# A minibinder against CutA1, side chain by side chain

The starting design is a helical minibinder of 93 residues that rests its first, second and fourth helices against a CutA1 divalent ion tolerance family protein from Pseudomonadota.

Target sequence: MIGDLPGDGSDIRLVYCPFADEEEARTIARTVVREQLAACANIMAPALAICHWQGELTETAEVPVLFKTALPQSKALVARIVHLHSYDEPAVLVLPVDYCPPSFRAWVMGQTLAID

Starting design: SLEKITEEEKEKARKQMAKYSAYIKEAVEKEGLSTEEVKGYIATRLLRLAIQDPKNEQILDELLEELGEEFGLSEEEVEDVRKELEKLIEKAR

The two are predicted to dock like this:
């Protein structure tokens, strides 16, 4: 029965991107939601990023954001985030969605102008 | 080598852009967008056209000039949008 659910989320995408700080996260999130590239953005609590950078193991506080958007808009959203991001090579990841309720799917499609 | 955009394809792109333009006008009225925000709206709407069909890149300059006139952008502001759009398209590839 679960496999028969309408609105399986296959045309919804989550986009994950950490930002240098909360101010940047808020500014970029407001921009892309206002531009209807994303239906909403969840700005998360700061996270510690542990990575190799320029030959050193670094630890940096970052602010992760999870954007919700329609599949047709995901490339434009990614391009916009990369363009606005303070990092030259930001970690922007697009994640699939297996399922979401039909009403939520419809809302995302409307908010991003992904309706024909 | 990218094939030349047909008149049918141009008409499809213009219909979509007219729809996008109406949404921008609505946003200006409801939120009172600044010139910089309008420029961002135009750039990202044209970007979406280019992503939908790469052939649409052949008419983006024409559409941008028309949108610039519609929203009262100066020649300098239109050029700013053009440069931003080119960068956005490069990042989308």
């Amino acid at each position: 029965m679960i496999g028969d659910l309408p609105g399986d989320g296959s045309d919804i995408r989550l986009v994950y991107c950490p930002f240098a700080d909360e101010e940047e996260a808020r500014t970029i999130a407001r921009t892309v939601v206002r531009e209807q590239l994303a239906a909403c953005a969840n700005i998360m609590a700061p996270a510690l990023a542990i990575c190799h950078w320029q030959g050193e193991l670094t630890e940096t506080a970052e602010v992760p954001v999870l954007f919700k958007t329609a599949l047709p808009q995901s490339k434009a959203l990614v391009a916009r985030i990369v363009h606005l991001h303070s990092y030259d090579e930001p970690a922007v990841l697009v994640l699939p969605v297996d399922y979401c309720p039909p009403s939520f799917r419809a809302w995302v499609m409307g908010q991003t102008l992904a309706i024909d | 080598s990218l094939e030349k955009i047909t008149e049918e394809e141009k008409e499809k792109a213009r219909k979509q852009m007219a729809k996008y333009s109406a949404y921008i006008k609505e946003a200006v009225e409801k939120e009172g967008l600044s010139t910089e925000e309008v420029k961002g709206y135009i750039a990202t709407r044209l970007l979406r056209l280019a992503i939908q069909d790469p052939k649409n890149e052949q008419i983006l300059d024409e559409l941008l000039e028309e949108l610039g006139e519609e929203f009262g952008l100066s020649e300098e502001e239109v050029e700013d949008v053009r440069k931003e759009l080119e960068k956005l398209i490069e990042k989308a590839r």

All structures and outcomes here are computed predictions, and none has been checked by experiment.

The binder's second helix runs across the site, from target Arg34 and Glu35 past Leu37 to Ala76. Its first helix reaches target Arg34 and the loop around Leu113, while its fourth lies against the target helix bearing Arg80 and His83. Each variant is compared with the reference, the best design so far, which at first is the starting design.

## The second and fourth helices

What happens with tyrosine in place of binder Glu37? Predicted binding is sharply reduced. The glutamate forms a salt bridge with target Arg34, whereas the variant cannot be placed reliably on the target. Losing the charge pair is a likely cause, though the bulky ring may contribute.

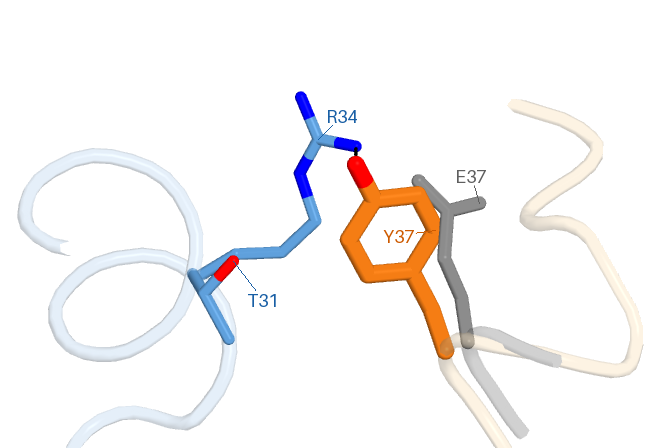
Tyrosine (orange) in place of binder Glu37 (gray), with target Thr31 and Arg34 in blue. Here and below, any dashes link polar atoms that lie close in one sampled model; some don't hold up in repeat predictions, and the text doesn't count them.

How does glutamine fare in place of binder Thr44? It scores far below the reference. Threonine nestles against target Leu37 and Arg80, and with glutamine the binding arrangement becomes uncertain. Both are polar, so the longer side chain may simply not fit.

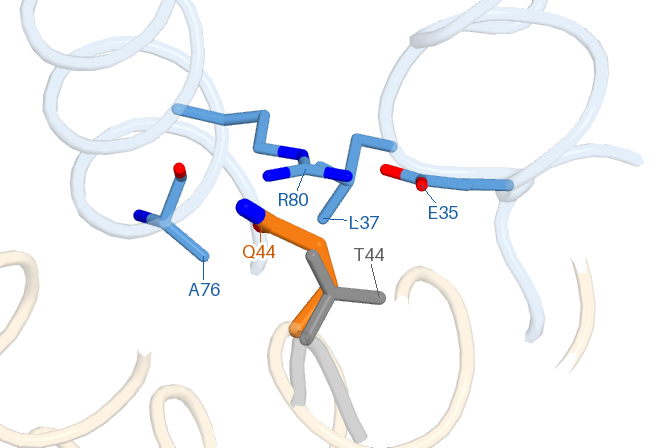
Glutamine in place of binder Thr44, overlaid on the reference pose, with target Glu35, Leu37, Ala76 and Arg80.

And glutamate in place of binder Leu88, on the fourth helix? This mutation is predicted to be severely damaging. Leucine lies against target Arg80 and His83, while the variant yields no trustworthy complex. An acid near arginine sounds attractive, but arginine also has a hydrocarbon stem, and nonpolar contact is probably what matters here.

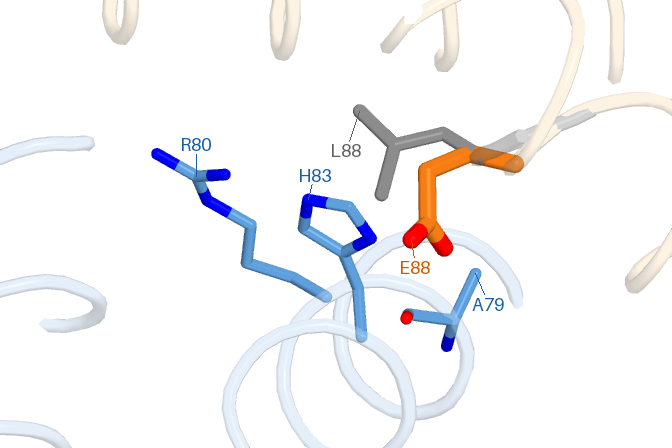
Glutamate in place of binder Leu88, overlaid on the reference pose, with target Ala79, Arg80 and His83.

## Around target Arg34 and Glu35

What does histidine do in place of binder Tyr41? The modelled interface improves, and this variant becomes the reference. Tyrosine touches target Arg34 and Glu35 and hydrogen-bonds to the Arg34 backbone; histidine, in this model, keeps only the Glu35 contact. The contacts do not explain the gain, although a smaller ring may be easier to accommodate.

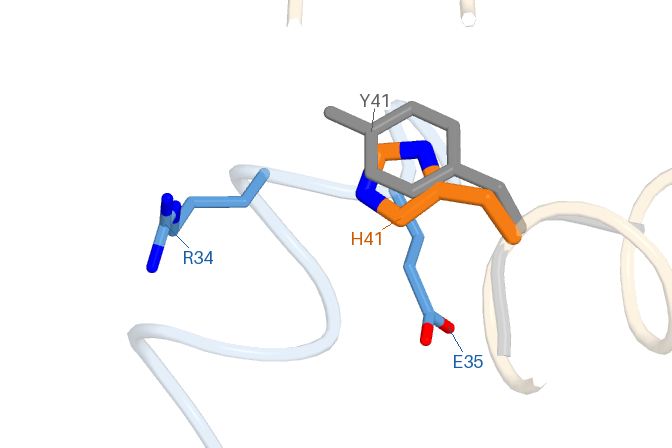
Histidine in place of binder Tyr41, beside target Arg34 and Glu35.

What about lysine in place of that new His41? Predicted binding is greatly reduced. Histidine rests on target Glu35, but with lysine no dependable arrangement emerges. Lysine could in principle pair with the glutamate; perhaps repulsion from neighbouring target Arg34 outweighs that.

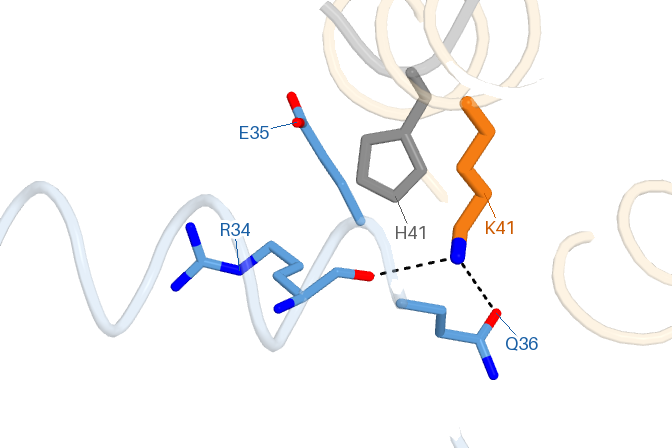
Lysine in place of binder His41, with target Arg34, Glu35 and Gln36.

Does glutamine in place of binder Glu31 make a difference? It scores below the reference. The salt bridge to target Arg34 becomes a hydrogen bond. Since the two side chains are nearly the same shape, the charge itself appears to be useful.

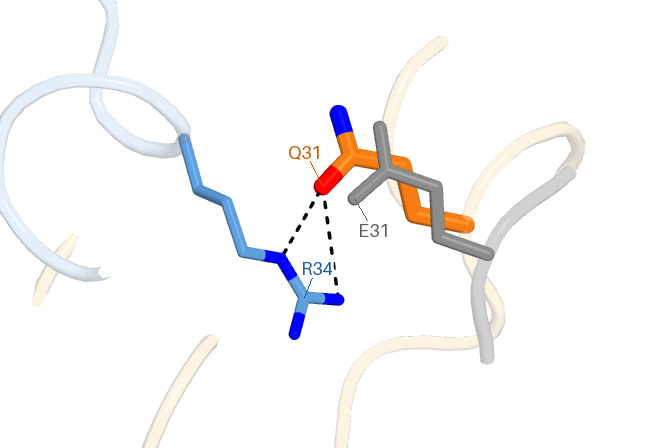
Glutamine in place of binder Glu31, next to target Arg34.

## The flanking first and fourth helices

How does aspartate behave in place of binder Leu88? The modelled interface deteriorates badly. Leucine's fit against target Arg80 and His83 gives way to a complex too uncertain to interpret. The shorter acid fails as glutamate does, suggesting that length alone is not the trouble.

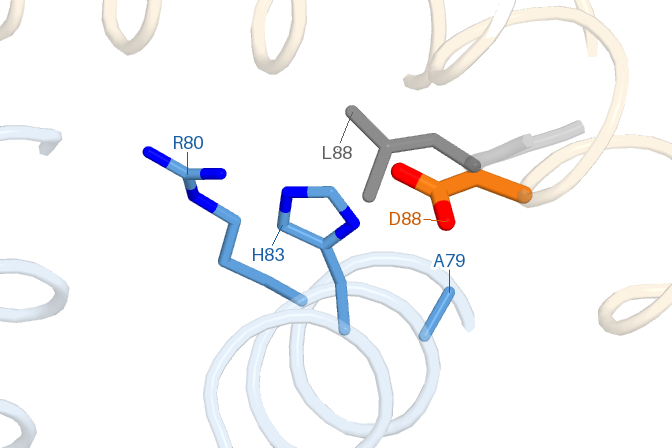
Aspartate in place of binder Leu88, with target Ala79, Arg80 and His83.

What follows from lysine in place of binder Glu31? The variant falls far below the reference. It has no reliable placement, and the acid that paired with target Arg34 is now a like charge. The order at this position, negative above neutral above positive, points to electrostatics.

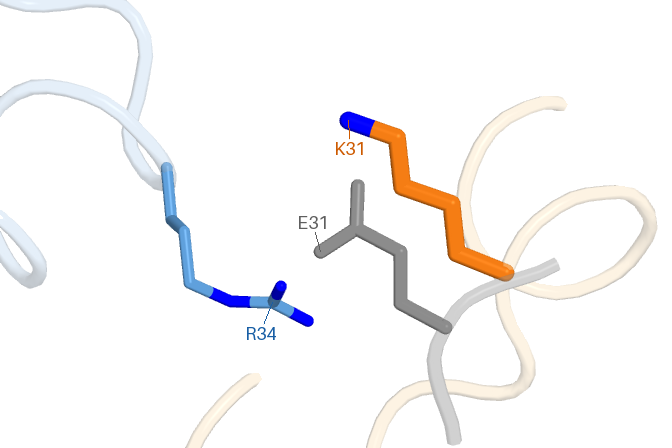
Lysine in place of binder Glu31, near target Arg34.

What if asparagine stands in place of binder Tyr23? Predicted binding is improved, and Asn23 joins His41 in the reference. Both the old and new side chains touch target Leu113, so the contacts leave the gain unexplained. The large ring seems unnecessary beside this loop.

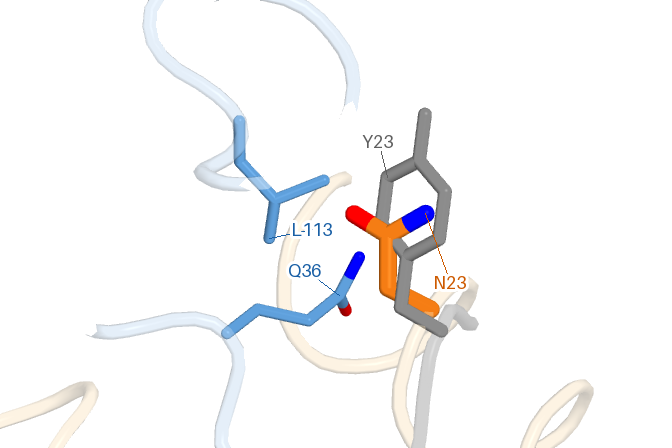
Asparagine in place of binder Tyr23, with target Gln36 and Leu113.

Where does tyrosine in place of binder Leu88 rank? It scores far below the reference. Tyrosine still meets target Arg80 and His83 and even adds a hydrogen bond to Arg80. However, binder Glu84 and Lys87 lose touch with target His83, and binder Lys91 with target Ala79. The ring plausibly props the helix away, costing more than the new bond provides.

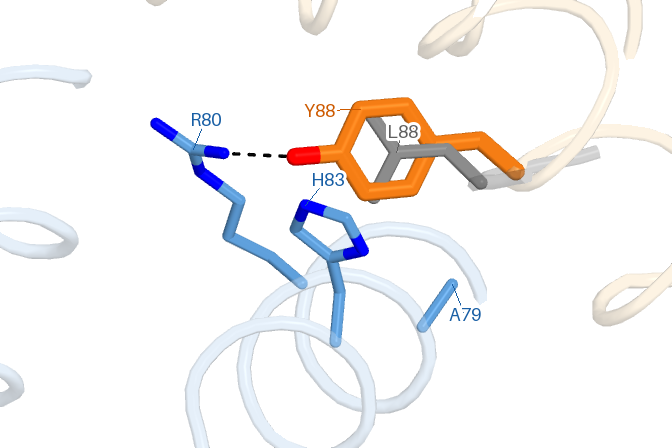
Tyrosine in place of binder Leu88, among target Ala79, Arg80 and His83.

## The target's loops and the helices beside them

What comes of tryptophan in place of binder Arg48? Predicted binding is essentially unchanged, so the reference keeps arginine. Arginine hydrogen-bonds to the backbone of target Gln36 and Thr112 and leans on Leu37 and Gln73. Tryptophan instead covers target Pro72, Gln73, Leu113 and Ala114 and bonds to the Leu113 backbone. Meanwhile binder Thr44 exchanges its packing against target Arg80 for hydrogen bonds to Arg80 and Glu35, and binder Asn23 leaves target Leu113. Gains and losses seem to cancel.

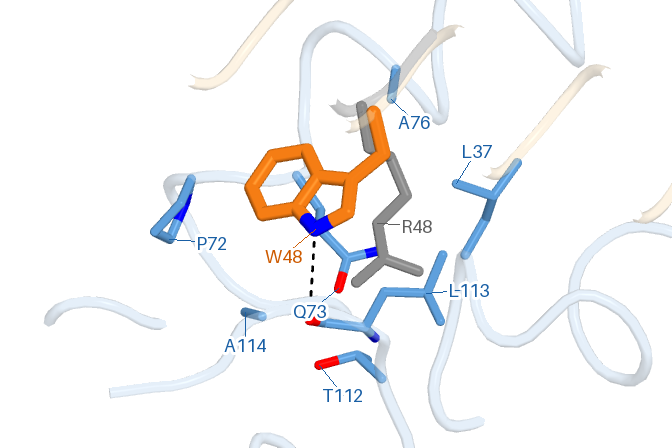
Tryptophan in place of binder Arg48, with target Leu37, Pro72, Gln73, Ala76 and Thr112 to Ala114.

How about aspartate in place of binder Lys87? The mutation is predicted to be advantageous and is carried into the reference. Lysine only rests against target His83, while aspartate keeps that contact and adds a hydrogen bond. A short acid is a natural partner for a histidine NH, and its charge may also suit a helix bearing target Arg80.

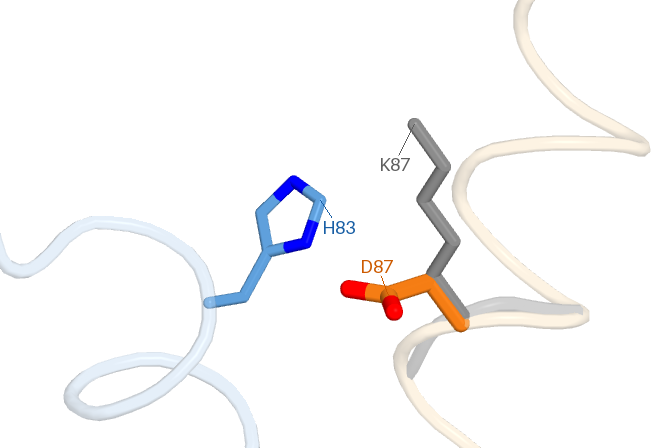
Aspartate in place of binder Lys87, beside target His83.

Does anything shift with leucine in place of binder His41? It is predicted to be tolerated, scoring about level, and histidine stays. In the current reference, histidine touches target Glu35 and also bonds to the Arg34 backbone. Leucine keeps only the Glu35 contact, while binder Glu37 gains packing against target Arg34 and binder Arg48 a bond to the Glu35 backbone. Moderate size and little charge may count for more at position 41 than a hydrogen bond.

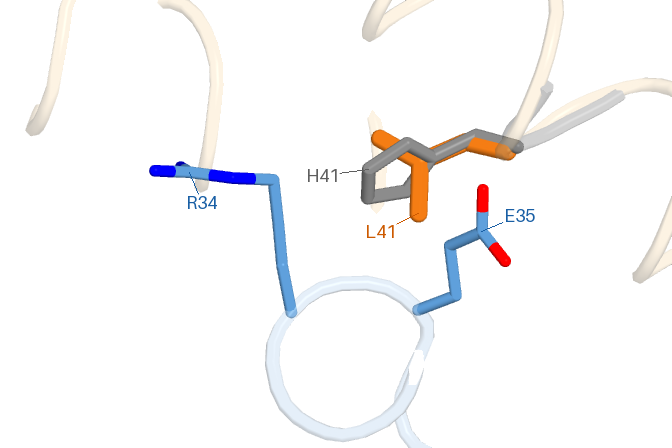
Leucine in place of binder His41, with target Arg34 and Glu35.

What is the effect of lysine in place of binder Leu88? Predicted binding is drastically reduced. Leucine now contacts target Ala79, Arg80 and His83, whereas the lysine variant finds no convincing position. With both charges and a larger ring disfavoured, this spot appears to need a compact hydrophobic group.

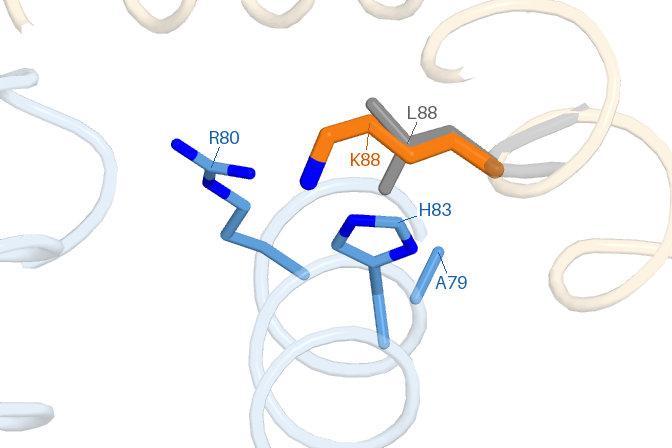
Lysine in place of binder Leu88, overlaid on the reference pose, with target Ala79, Arg80 and His83.

And tyrosine in place of binder Arg45? The modelled interface deteriorates. Arginine hydrogen-bonds to target Gln36 and the Glu35 backbone. Tyrosine keeps the Gln36 bond and reaches target Leu113, while binder Arg48 takes over the backbone bond. The contacts show little net loss, so the cost may lie in removing a positive charge near target Glu35.

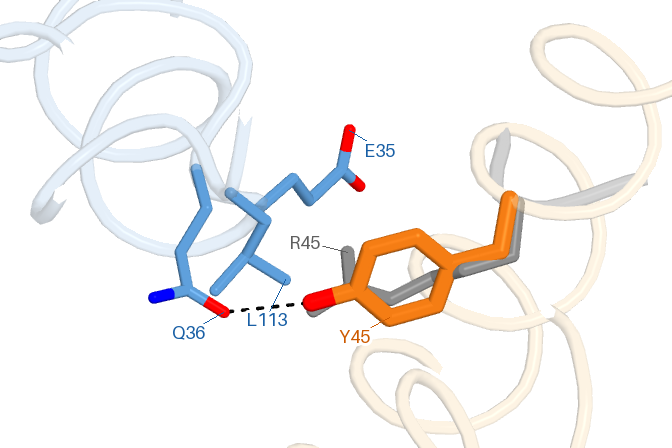
Tyrosine in place of binder Arg45, with target Glu35, Gln36 and Leu113.

How does histidine compare in place of binder Asp87? It scores below the reference. Like aspartate, it touches and hydrogen-bonds to target His83, but binder Lys91 loses its contact with that residue. A hydrogen bond alone therefore seems insufficient, and aspartate's small size or charge may matter too.

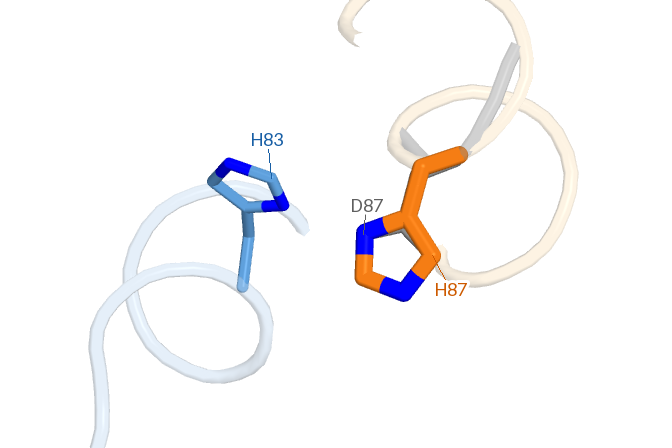
Histidine in place of binder Asp87, next to target His83.

What happens with leucine in place of binder Arg48? Predicted binding is improved, and the variant becomes the reference. Arginine's hydrogen bonds to target Gln73 and the Gln36 and Thr112 backbone give way to packing against Gln73, Ala76 and Leu113. Binder Arg45 trades its bond to target Gln36 for contact with Leu113, which binder Asn23 no longer touches. Leucine may fill this space without the cost of burying a charge, and tryptophan's level result suggests that extra bulk does not help.

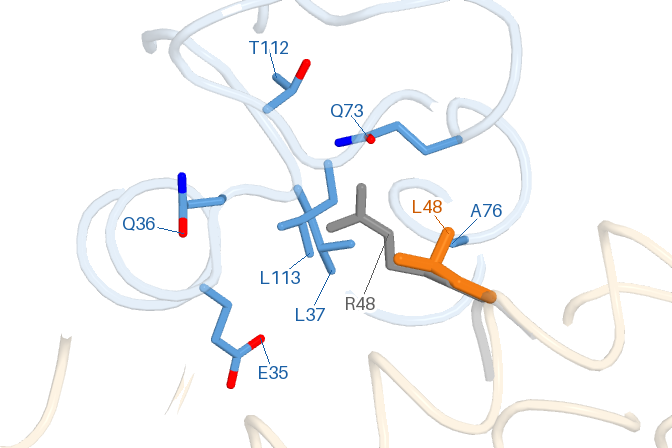
Leucine in place of binder Arg48, with target residues including Gln36, Gln73, Ala76, Thr112 and Leu113.

## The whole interface

The best design overall carries Asn23, His41, Leu48 and Asp87. It scores far above the starting design, and its interface is predicted with confidence.

Final design: SLEKITEEEKEKARKQMAKYSANIKEAVEKEGLSTEEVKGHIATRLLLLAIQDPKNEQILDELLEELGEEFGLSEEEVEDVRKELEDLIEKAR

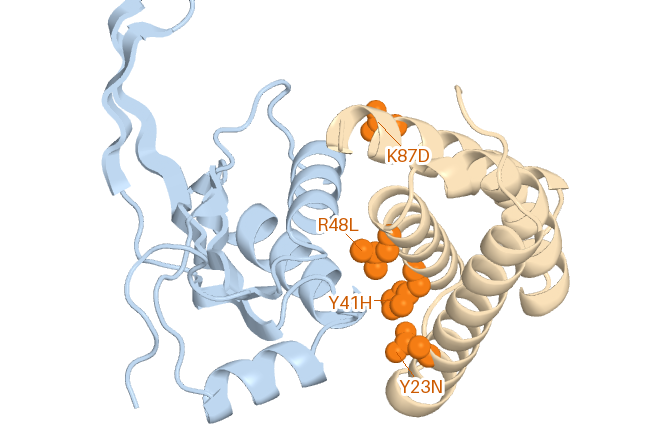
The whole final complex, with the target pale blue, the binder pale orange and the side chains that differ from the start as orange spheres.

So what does this target want from a binder? The predictions favour compact side chains at the centre: binder Thr44 against target Leu37 and Arg80, Leu48 against Gln73, Ala76 and Leu113, and Leu88 against Ala79, Arg80 and His83. Binder Leu47 and Ile51 also cover target Ala76, though no variant tests them.

Around this centre they favour matched polar groups: acids at binder positions 31 and 37 for target Arg34, aspartate at 87 for target His83, and arginine at 45 for the target Glu35 backbone. Binder position 41 suits a medium, largely uncharged residue such as histidine or leucine. At binder position 23, asparagine ranks above tyrosine and, in the final model, hydrogen-bonds to target Gln36.

The predictions argue against lysine at binder positions 31 or 41, removing either acid that faces target Arg34, glutamine at 44, and any of the charged or aromatic replacements tried for Leu88. They also caution against judging a mutation by its hydrogen bonds alone, since its effect on the packing of its neighbours may matter more.